Mutating a nanobody against a DUF6978 family protein

The target is a DUF6978 family protein from Veillonellaceae: MSKSKVLLSNTDFLKLFGEEKLFEDTNAIFPAENESVSLPAVGISTKEKYLMDINRKRCTLTRITYQQRAKKTILMLRLDIDTKPHKNPDDTIIPGTHLHIYQEGYNDAWAYPLDSEELNNILKCNFDFKKLISMDQEARFNYFCKLCNFTNYPLFQIPLDIH

The starting nanobody, numbered sequentially along its chain, is: QVQLVESGGGLVQPGGSLRLSCAASGFTFEDHGVNWYRQVPGQGLEWVTSINVFGIKTYADSVKGRFTVSRDNPKSTVSLQMNSLKPEDTGVYYCMASGAGPPPERHWGQGTQVTVSS

The two are predicted to dock like this:
């Protein structure tokens, strides 16, 4: 039994993931423990609407989730830090720090450890995913925005040399 | 028809090594993620390691750095190299292959005994 209504083709996912995006409001406040925020954004080429979410609800001091959604509801990427282990569609188990990536027919069900060498091939990018593991939470969000091709970050504090 | 057969278990001294194998037949092996579990007396079934359809490997904290999982899709096998074995690693080791779902289609082996004692 499959819930495989295709919300995006893999080609359309990569197009939306790769386009340049701008936050609509740069005066956001990083959420406090047990809070969450959704930050609206727009794609420059497609005019598609995105949400960048930071979720600290039900967290220990280190547990946090960052995600990008398209069209209000379609989860494109979700970065989970210190969450529960995840079971992939093939029953394999991924530890509590992992990245979910949209895949046609599976939505966000596939997750990958951050040290996986396959991530750059999957996302067609050149990014140091391991840096996401050890960053403080605000810097991590800004580095996640770099992955998602935002150009008017940082929203909080960012070191000048984080290219 | 559909079979998974574990082999390579045995008795080994602490600090020793064993290599387990899981041989598959009767299904399209390369489309399946594989988990190793172990049944430790008094503790129930414990996850040990995974190797997914893309070859990505993950390990339980208790075995990371000591165990290495690998797969050979042309031969329809998965191997588990176990180094620096401890008495706590004693148990029946099962491989489980699962096709991607929901729901996944699961196939279990019958297990192979690993005993680590001096």
């Amino acid at each position: 039994m499959s819930k495989s209504k295709v919300l995006l083709s893999n080609t359309d996912f990569l197009k939306l993931f790769g386009e340049e995006k701008l936050f609509e409001d740069t005066n956001a406040i990083f959420p406090a423990e047990n809070e969450s925020v959704s930050l609206p954004a727009v794609g420059i080429s497609t005019k598609e609407k995105y949400l960048m979410d930071i979720n600290r609800k039900r967290c220990t001091l280190t547990r946090i989730t960052y995600q990008q959604r398209a069209k209000k509801t379609i989860l494109m990427l979700r970065l989970d830090i210190d969450t529960k282990p995840h079971k992939n569609p093939d029953d394999t188990i991924i530890p509590g720090t992992h990245l979910h990536i949209y895949q046609e027919g599976y939505n966000d069900a596939w997750a990958y450890p951050l040290d996986s060498e396959e991530l750059n091939n999957i996302l067609k990018c050149n990014f140091d995913f391991k840096k996401l593991i050890s960053m403080d939470q605000e810097a991590r969000f800004n580095y996640f925005c770099k992955l998602c091709n935002f150009t008017n970050y940082p929203l909080f504090q960012i070191p000048l040399d984080i290219h | 028809q559909v079979q998974l057969v574990e082999s390579g278990g045995g008795l080994v001294q602490p600090g020793g090594s064993l290599r387990l194998s899981c041989a598959a037949s009767g299904f399209t092996f390369e489309d399946h993620g594989v988990n190793w579990y172990r049944q430790v007396p008094g503790q129930g079934l414990e996850w040990v390691t995974s190797i997914n359809v893309f070859g990505i490997k993950t390990y339980a904290d208790s075995v990371k750095g000591r165990f290495t999982v690998s797969r050979d899709n042309p031969k329809s096998t998965v191997s588990l190299q176990m180094n620096s074995l401890k008495p706590e690693d004693t148990g029946v080791y099962y491989c489980m292959a699962s096709g991607a779902g929901p729901p996944p289609e699961r196939h279990w082996g019958q297990g192979t005994q690993v005993t680590v004692s001096s």

All structures and outcomes here are computed predictions of the binding interface, not measurements.

The first candidate is G33Y + N52R, with the starting nanobody as the reference. G33 in CDR1 grazes target D90 and T92, and N52 in CDR2 rests against target T92. Incorporating the pair is predicted to reduce affinity sharply. No reliable binding pose emerges, perhaps because one or both larger side chains crowd the target.

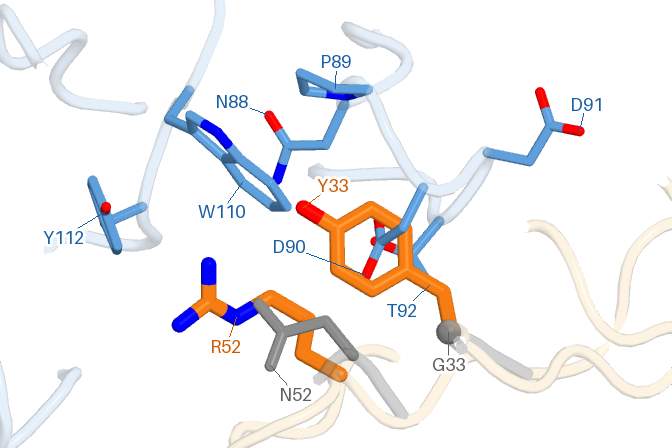
G33Y + N52R overlaid on the reference pose near target D90 and T92, with old side chains gray, new ones orange and target residues blue. Dashes in these pictures mark polar contacts in a single prediction; only those that persist from model to model count as bonds in the text.

Next comes F54W + G101K. F54 in CDR2 lies against target W110, while G101 in CDR3 makes a backbone-to-backbone hydrogen bond with target P89. If these mutations were made, predicted binding would improve. W54 now spans target Q103, W110 and Y112. K101 gives up the hydrogen bond and only brushes target Y106, but its neighbor A100 gains contact with target W110. Either the broader ring or a resettled CDR3 could account for the gain. This candidate becomes the reference.

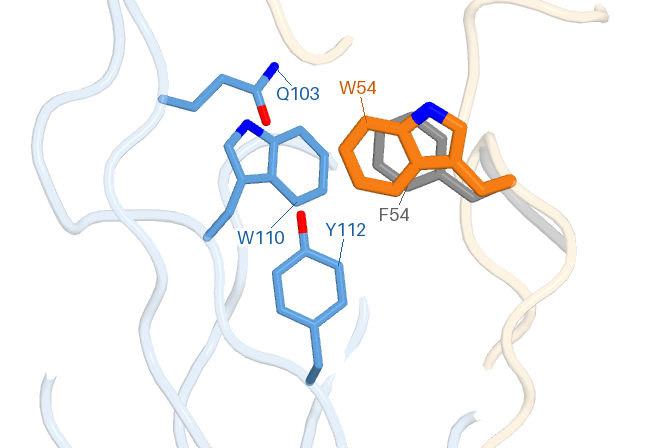
F54W beside target Q103, W110 and Y112.

N52F + P104A replaces the asparagine on target T92 and a CDR3 proline that skims target P89 and D91. With both applied, modelled binding is roughly maintained. F52 reaches target T92, I94 and Y112, and A104 has no lasting contact. Meanwhile, binder V53 loses its packing against target D90, as does binder T58 against target P95, so gains and losses may cancel. The reference is kept.

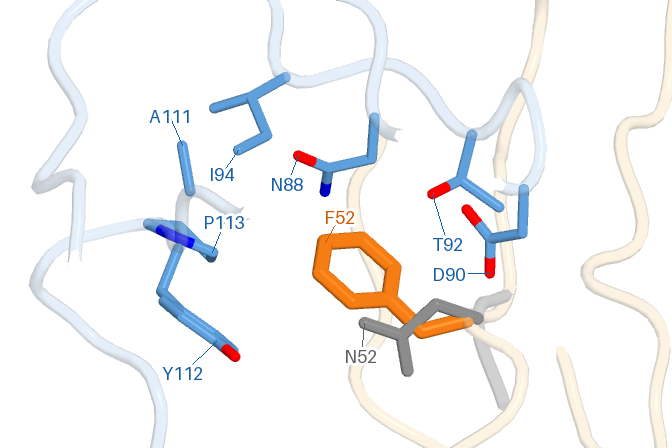
N52F among target T92, I94 and Y112.

In S50F + A100Y, the CDR2 serine being replaced touches target T92 and hydrogen bonds to the backbone of target I93, while the CDR3 alanine sits against target D90 and W110. Incorporating both is expected to cut affinity greatly. The complex cannot be modelled with confidence. Phenylalanine lacks the serine hydroxyl and may not fit against the target strand, although the tyrosine could contribute too.

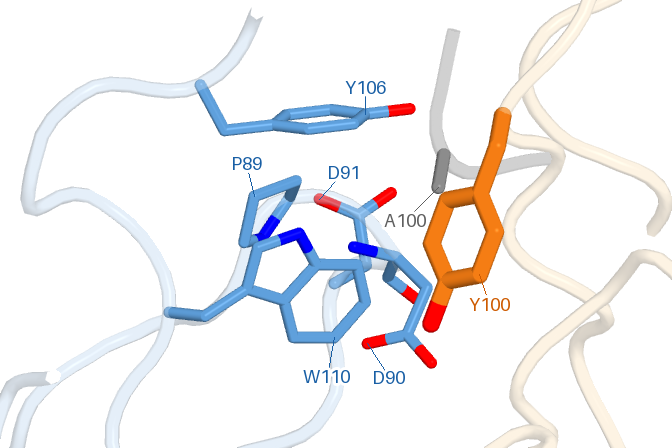
A100Y overlaid on the reference pose near target D90, Y106 and W110.

G33S + T58S alters the glycine near target D90 and T92, along with a CDR2 threonine that hydrogen bonds to the target I93 backbone and contacts target I94, P95 and P113. If it were made, computed binding would be badly compromised. S33 gains a hydrogen bond to the target D90 backbone, but binder V53 loses its own bond and packing there, and binder N52 leaves target T92. S58 retains the hydrogen bond and target I94, losing P95 and P113. The threonine methyl probably provides useful packing, and a side chain at binder position 33 may displace CDR2.

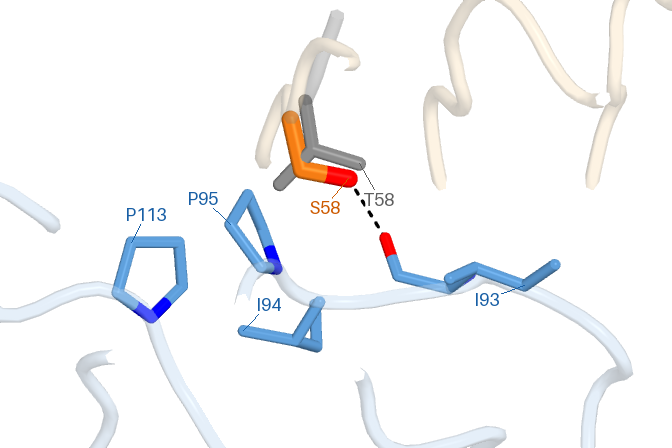
T58S beside target I93, I94, P95 and P113.

N52S + W54L changes two CDR2 residues, the asparagine against target T92 and the tryptophan across target Q103, W110 and Y112. With the pair applied, predicted binding is enhanced. S52 has only glancing contact with target D90 and T92, as does L54 with target Y112, E118 and I122. These sparser contacts do not explain the improvement. The candidate becomes the reference, carrying G101K with it.

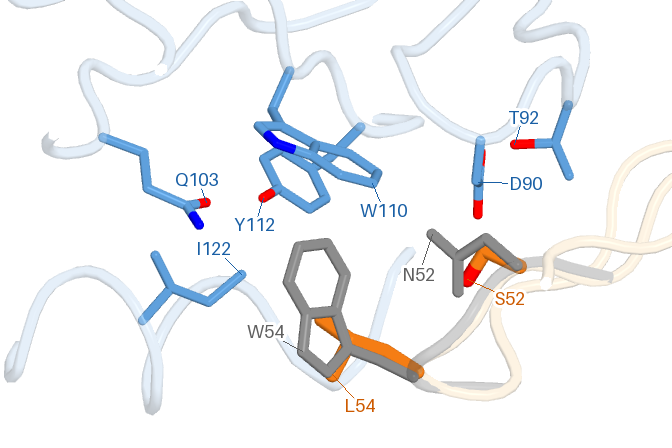
N52S + W54L with target D90, T92, W110, Y112 and I122.

N35D + S98L involves two partners of target D91. N35 in CDR1 hydrogen bonds to its backbone, and S98 in CDR3 both touches it and hydrogen bonds to it. Incorporating these mutations is predicted to lower affinity steeply. No dependable pose is found. The likely cause is that two hydrogen bond donors give way to a negative charge and a hydrocarbon, both poor neighbors for an aspartate.

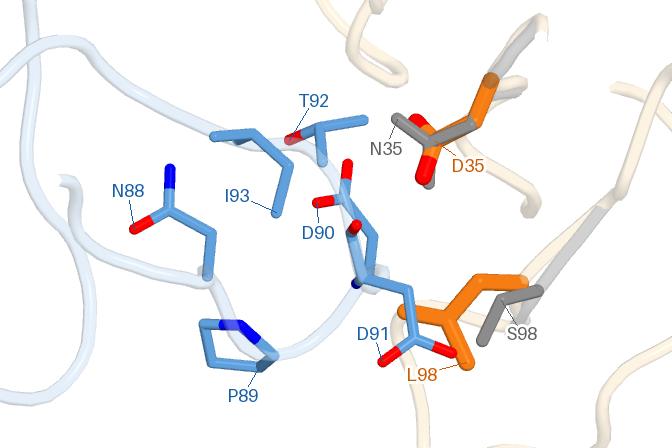
N35D + S98L overlaid on the reference pose around target D91.

G33L + K101Q acts on two light contacts, G33 by target D90 and T92 and K101 by target Y106. If both were changed, modelled binding would be severely weakened. The nanobody's placement becomes uncertain. Every candidate so far with a side chain at binder position 33 fares poorly, which suggests that glycine lets the target approach closely, though each carries a second mutation.

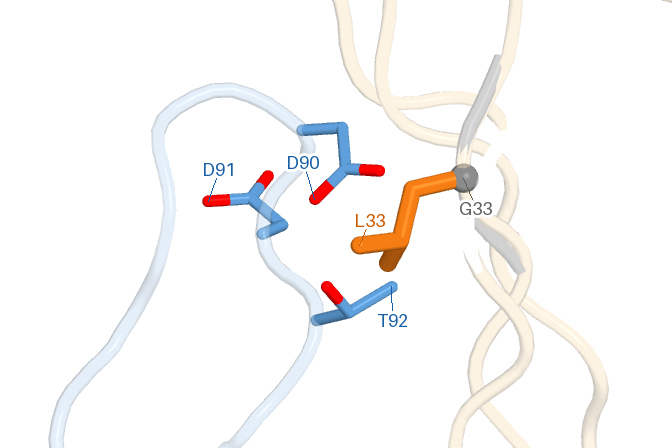
G33L overlaid on the reference pose near target D90, D91 and T92.

S98D + A100T lies within CDR3, where S98 hydrogen bonds to target D91 and A100 nestles against target P89, D90 and W110. With it applied, binding is expected to be much reduced. There is no trustworthy pose to inspect. Repulsion between binder D98 and target D91 is a plausible cause, and the effect of the branched threonine cannot be separated from it.

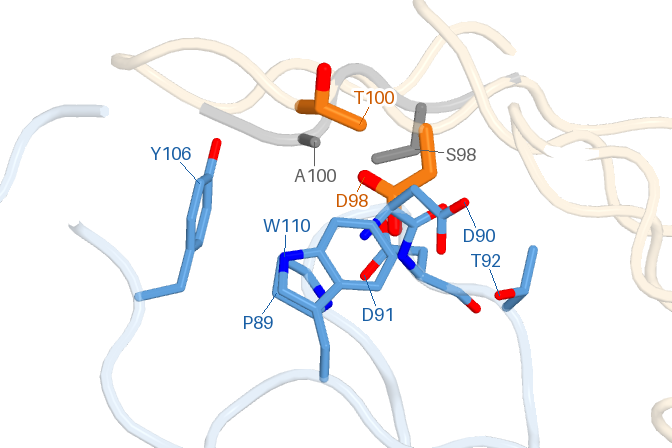
S98D + A100T overlaid on the reference pose near target D90, D91 and W110.

L54I + A100G reshapes the leucine that grazes target Y112, E118 and I122, and removes the alanine methyl from target P89, D90 and W110. Incorporating the pair reduces computed affinity by a wide margin. I54 only brushes target E118, while G100 makes faint contact with target P89, D90 and Y106 and loses W110. Lost packing and a more flexible CDR3 may be responsible, with a possible contribution from the isoleucine.

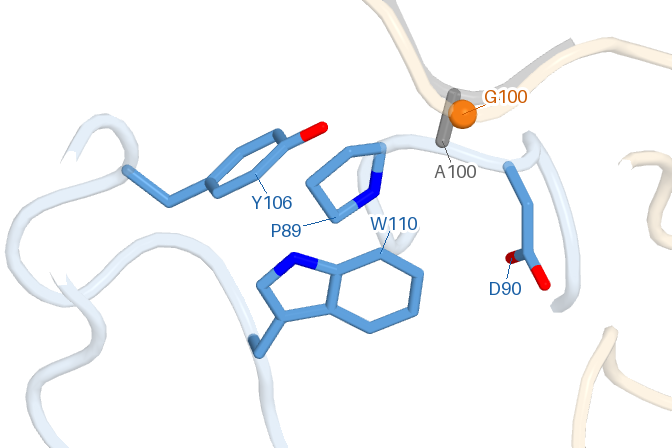
A100G beside target P89, D90, Y106 and W110.

S50L + I56H replaces the serine that meets target T92 and the I93 backbone, and a CDR2 isoleucine lying on target Y112, P113 and E118. If these mutations were made, predicted binding would suffer heavily. No convincing complex results. Leucine cannot supply the serine's hydrogen bond, and the more polar histidine may be a poorer match for the target's tyrosine and proline rings.

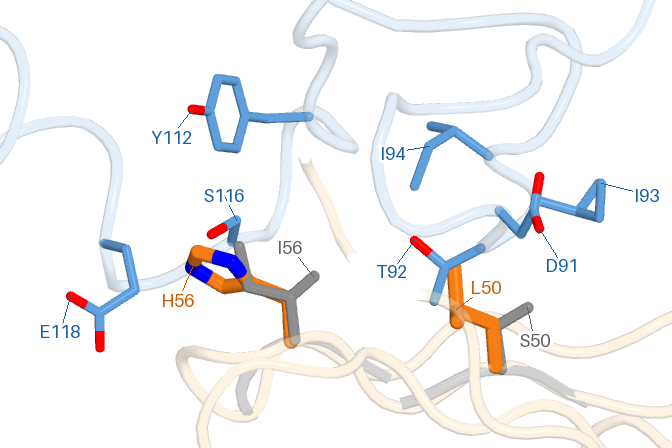
S50L + I56H overlaid on the reference pose near target T92, I93, Y112 and E118.

V53T + I56V also falls in CDR2. V53 touches target D90 and bonds to it through its own backbone, and I56 covers target Y112, P113 and E118. With both applied, modelled binding stays about the same. T53 loses the packing but keeps the hydrogen bond, which needs no particular side chain. V56 loses target Y112 but retains P113 and E118. The missing contacts appear dispensable, and the reference stands.

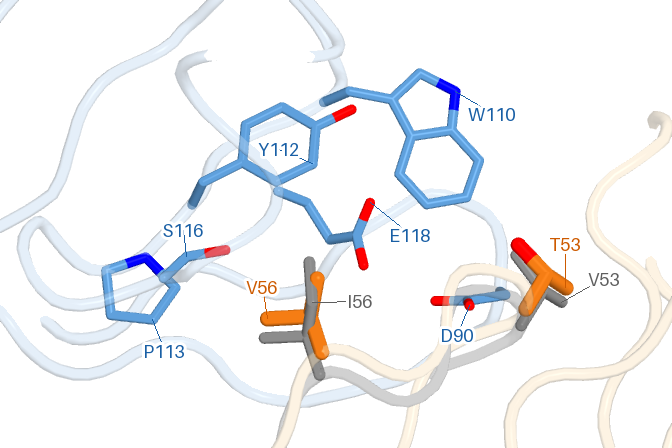
V53T + I56V with target D90, Y112, P113 and E118.

V53K + A100F enlarges the valine on target D90 and the alanine on target P89, D90 and W110. Incorporating it is predicted to leave affinity essentially unaltered. K53 loses the backbone hydrogen bond and scarcely reaches target D90. F100 lies against target D90 and W110, and its backbone bonds to target Y106, which may offset the loss. Binder position 100 can evidently hold a ring in this setting, but the reference does not change.

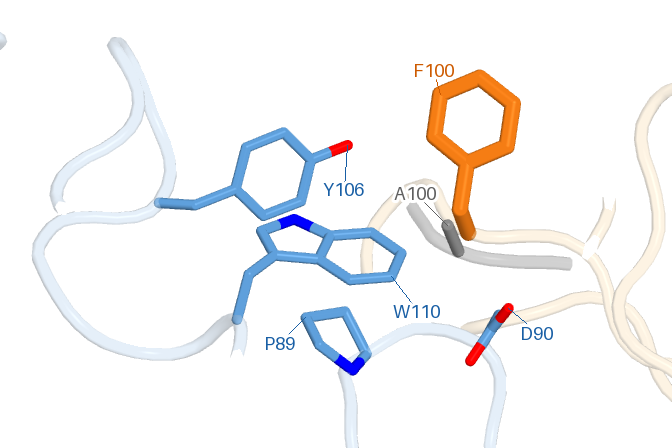
A100F beside target D90, Y106 and W110.

In S50I + R106N, the original serine bonds to the target I93 backbone and the original CDR3 arginine forms a salt bridge with target D91. If both were replaced, binding would be expected to fall drastically. The pose is unresolved. Neither new side chain can reproduce its predecessor's interaction, so either loss could be to blame. Like the other bulky replacements for binder S50, isoleucine may also lack room.

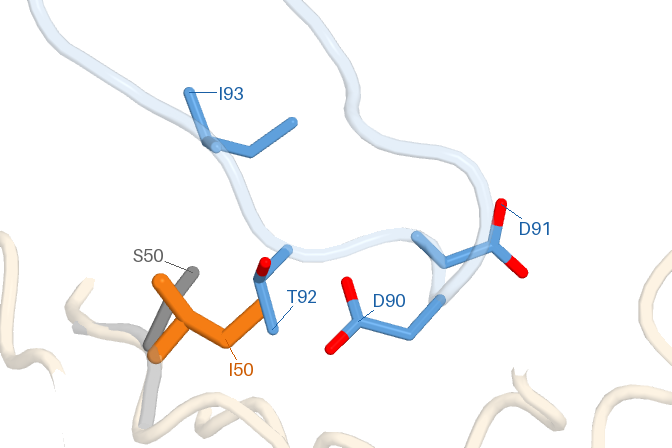
S50I overlaid on the reference pose near target T92 and I93.

L54F + T58N restores the starting phenylalanine where leucine skims target Y112, E118 and I122, and replaces the threonine engaging target I93, I94, P95 and P113. With the pair applied, computed binding is greatly reduced. F54 contacts target W110 and Y112. N58 still bonds to the target I93 backbone and touches I93 and P95, but loses I94 and P113. As with T58S, the hydrogen bond alone seems insufficient, although the phenylalanine may share the blame.

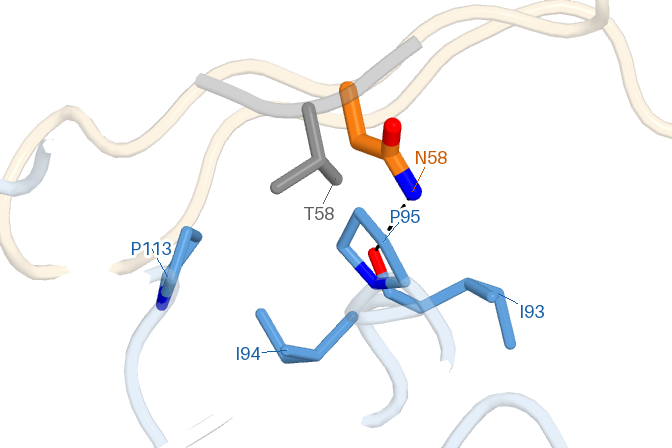
T58N beside target I93, I94, P95 and P113.

N35E + S52N changes the asparagine bonded to the target D91 backbone and the serine lying loosely by target D90 and T92. Incorporating both is predicted to reduce affinity severely. No pose can be assigned with confidence. Since binder N52 is compatible with earlier references, suspicion falls on E35, which cannot donate the hydrogen bond and brings a negative charge toward target D90 and D91.

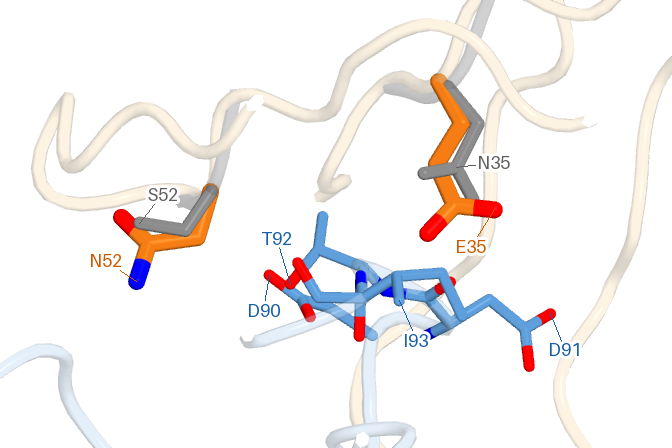
N35E + S52N overlaid on the reference pose near target D90, D91 and T92.

T58K + K101R exchanges the threonine set against target I93, I94, P95 and P113, and the lysine that brushes target Y106. If it were made, modelled binding would be strongly compromised. Again no reliable pose appears. K101R preserves the charge at a marginal contact, so the likelier cause is a long, charged lysine in the threonine's compact, largely nonpolar site.

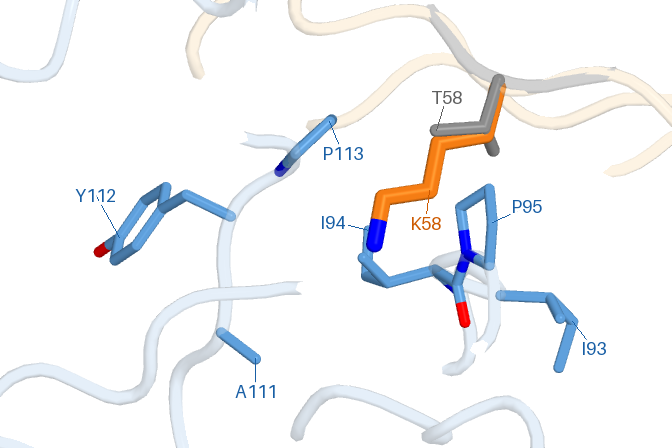
T58K overlaid on the reference pose near target I93, I94, P95 and P113.

The best design carries N52S + F54L + G101K, has a confidently modelled interface, and is predicted to bind far better than the starting nanobody: QVQLVESGGGLVQPGGSLRLSCAASGFTFEDHGVNWYRQVPGQGLEWVTSISVLGIKTYADSVKGRFTVSRDNPKSTVSLQMNSLKPEDTGVYYCMASGAKPPPERHWGQGTQVTVSS

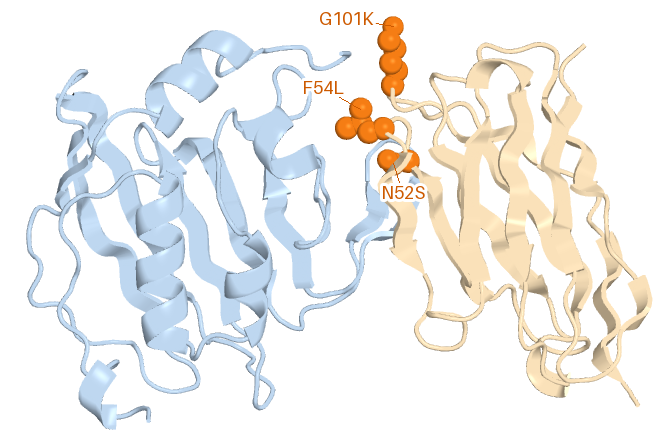
The final complex, with the target pale blue, the binder pale orange and side chains that differ from the start as orange spheres.

The predictions favor a binder that grips the target from P89 to P95, mostly with compact side chains. Target D91 is met by hydrogen bond donors at binder N35 and S98, a positive charge at R106 and packing from M96. The target I93 backbone is met by the small hydroxyl side chains of binder S50 and T58, with framework W47 against the same residue. Around this core, binder T58 and an aliphatic residue at 56 cover target P113 and its surroundings, the binder backbone at 53 bonds to target D90, and binder A100 touches target W110.

Binder positions 52, 53, 54 and 101 allow some variety, with serine, valine, leucine and lysine the best predicted combination. Because mutations come in pairs, each single preference remains an inference. On that basis, the predictions favor keeping glycine at binder position 33 and threonine at 58, and avoiding bulk at 50, acidic residues at 35 or 98, and loss of the side chain at 100 or the charge at 106.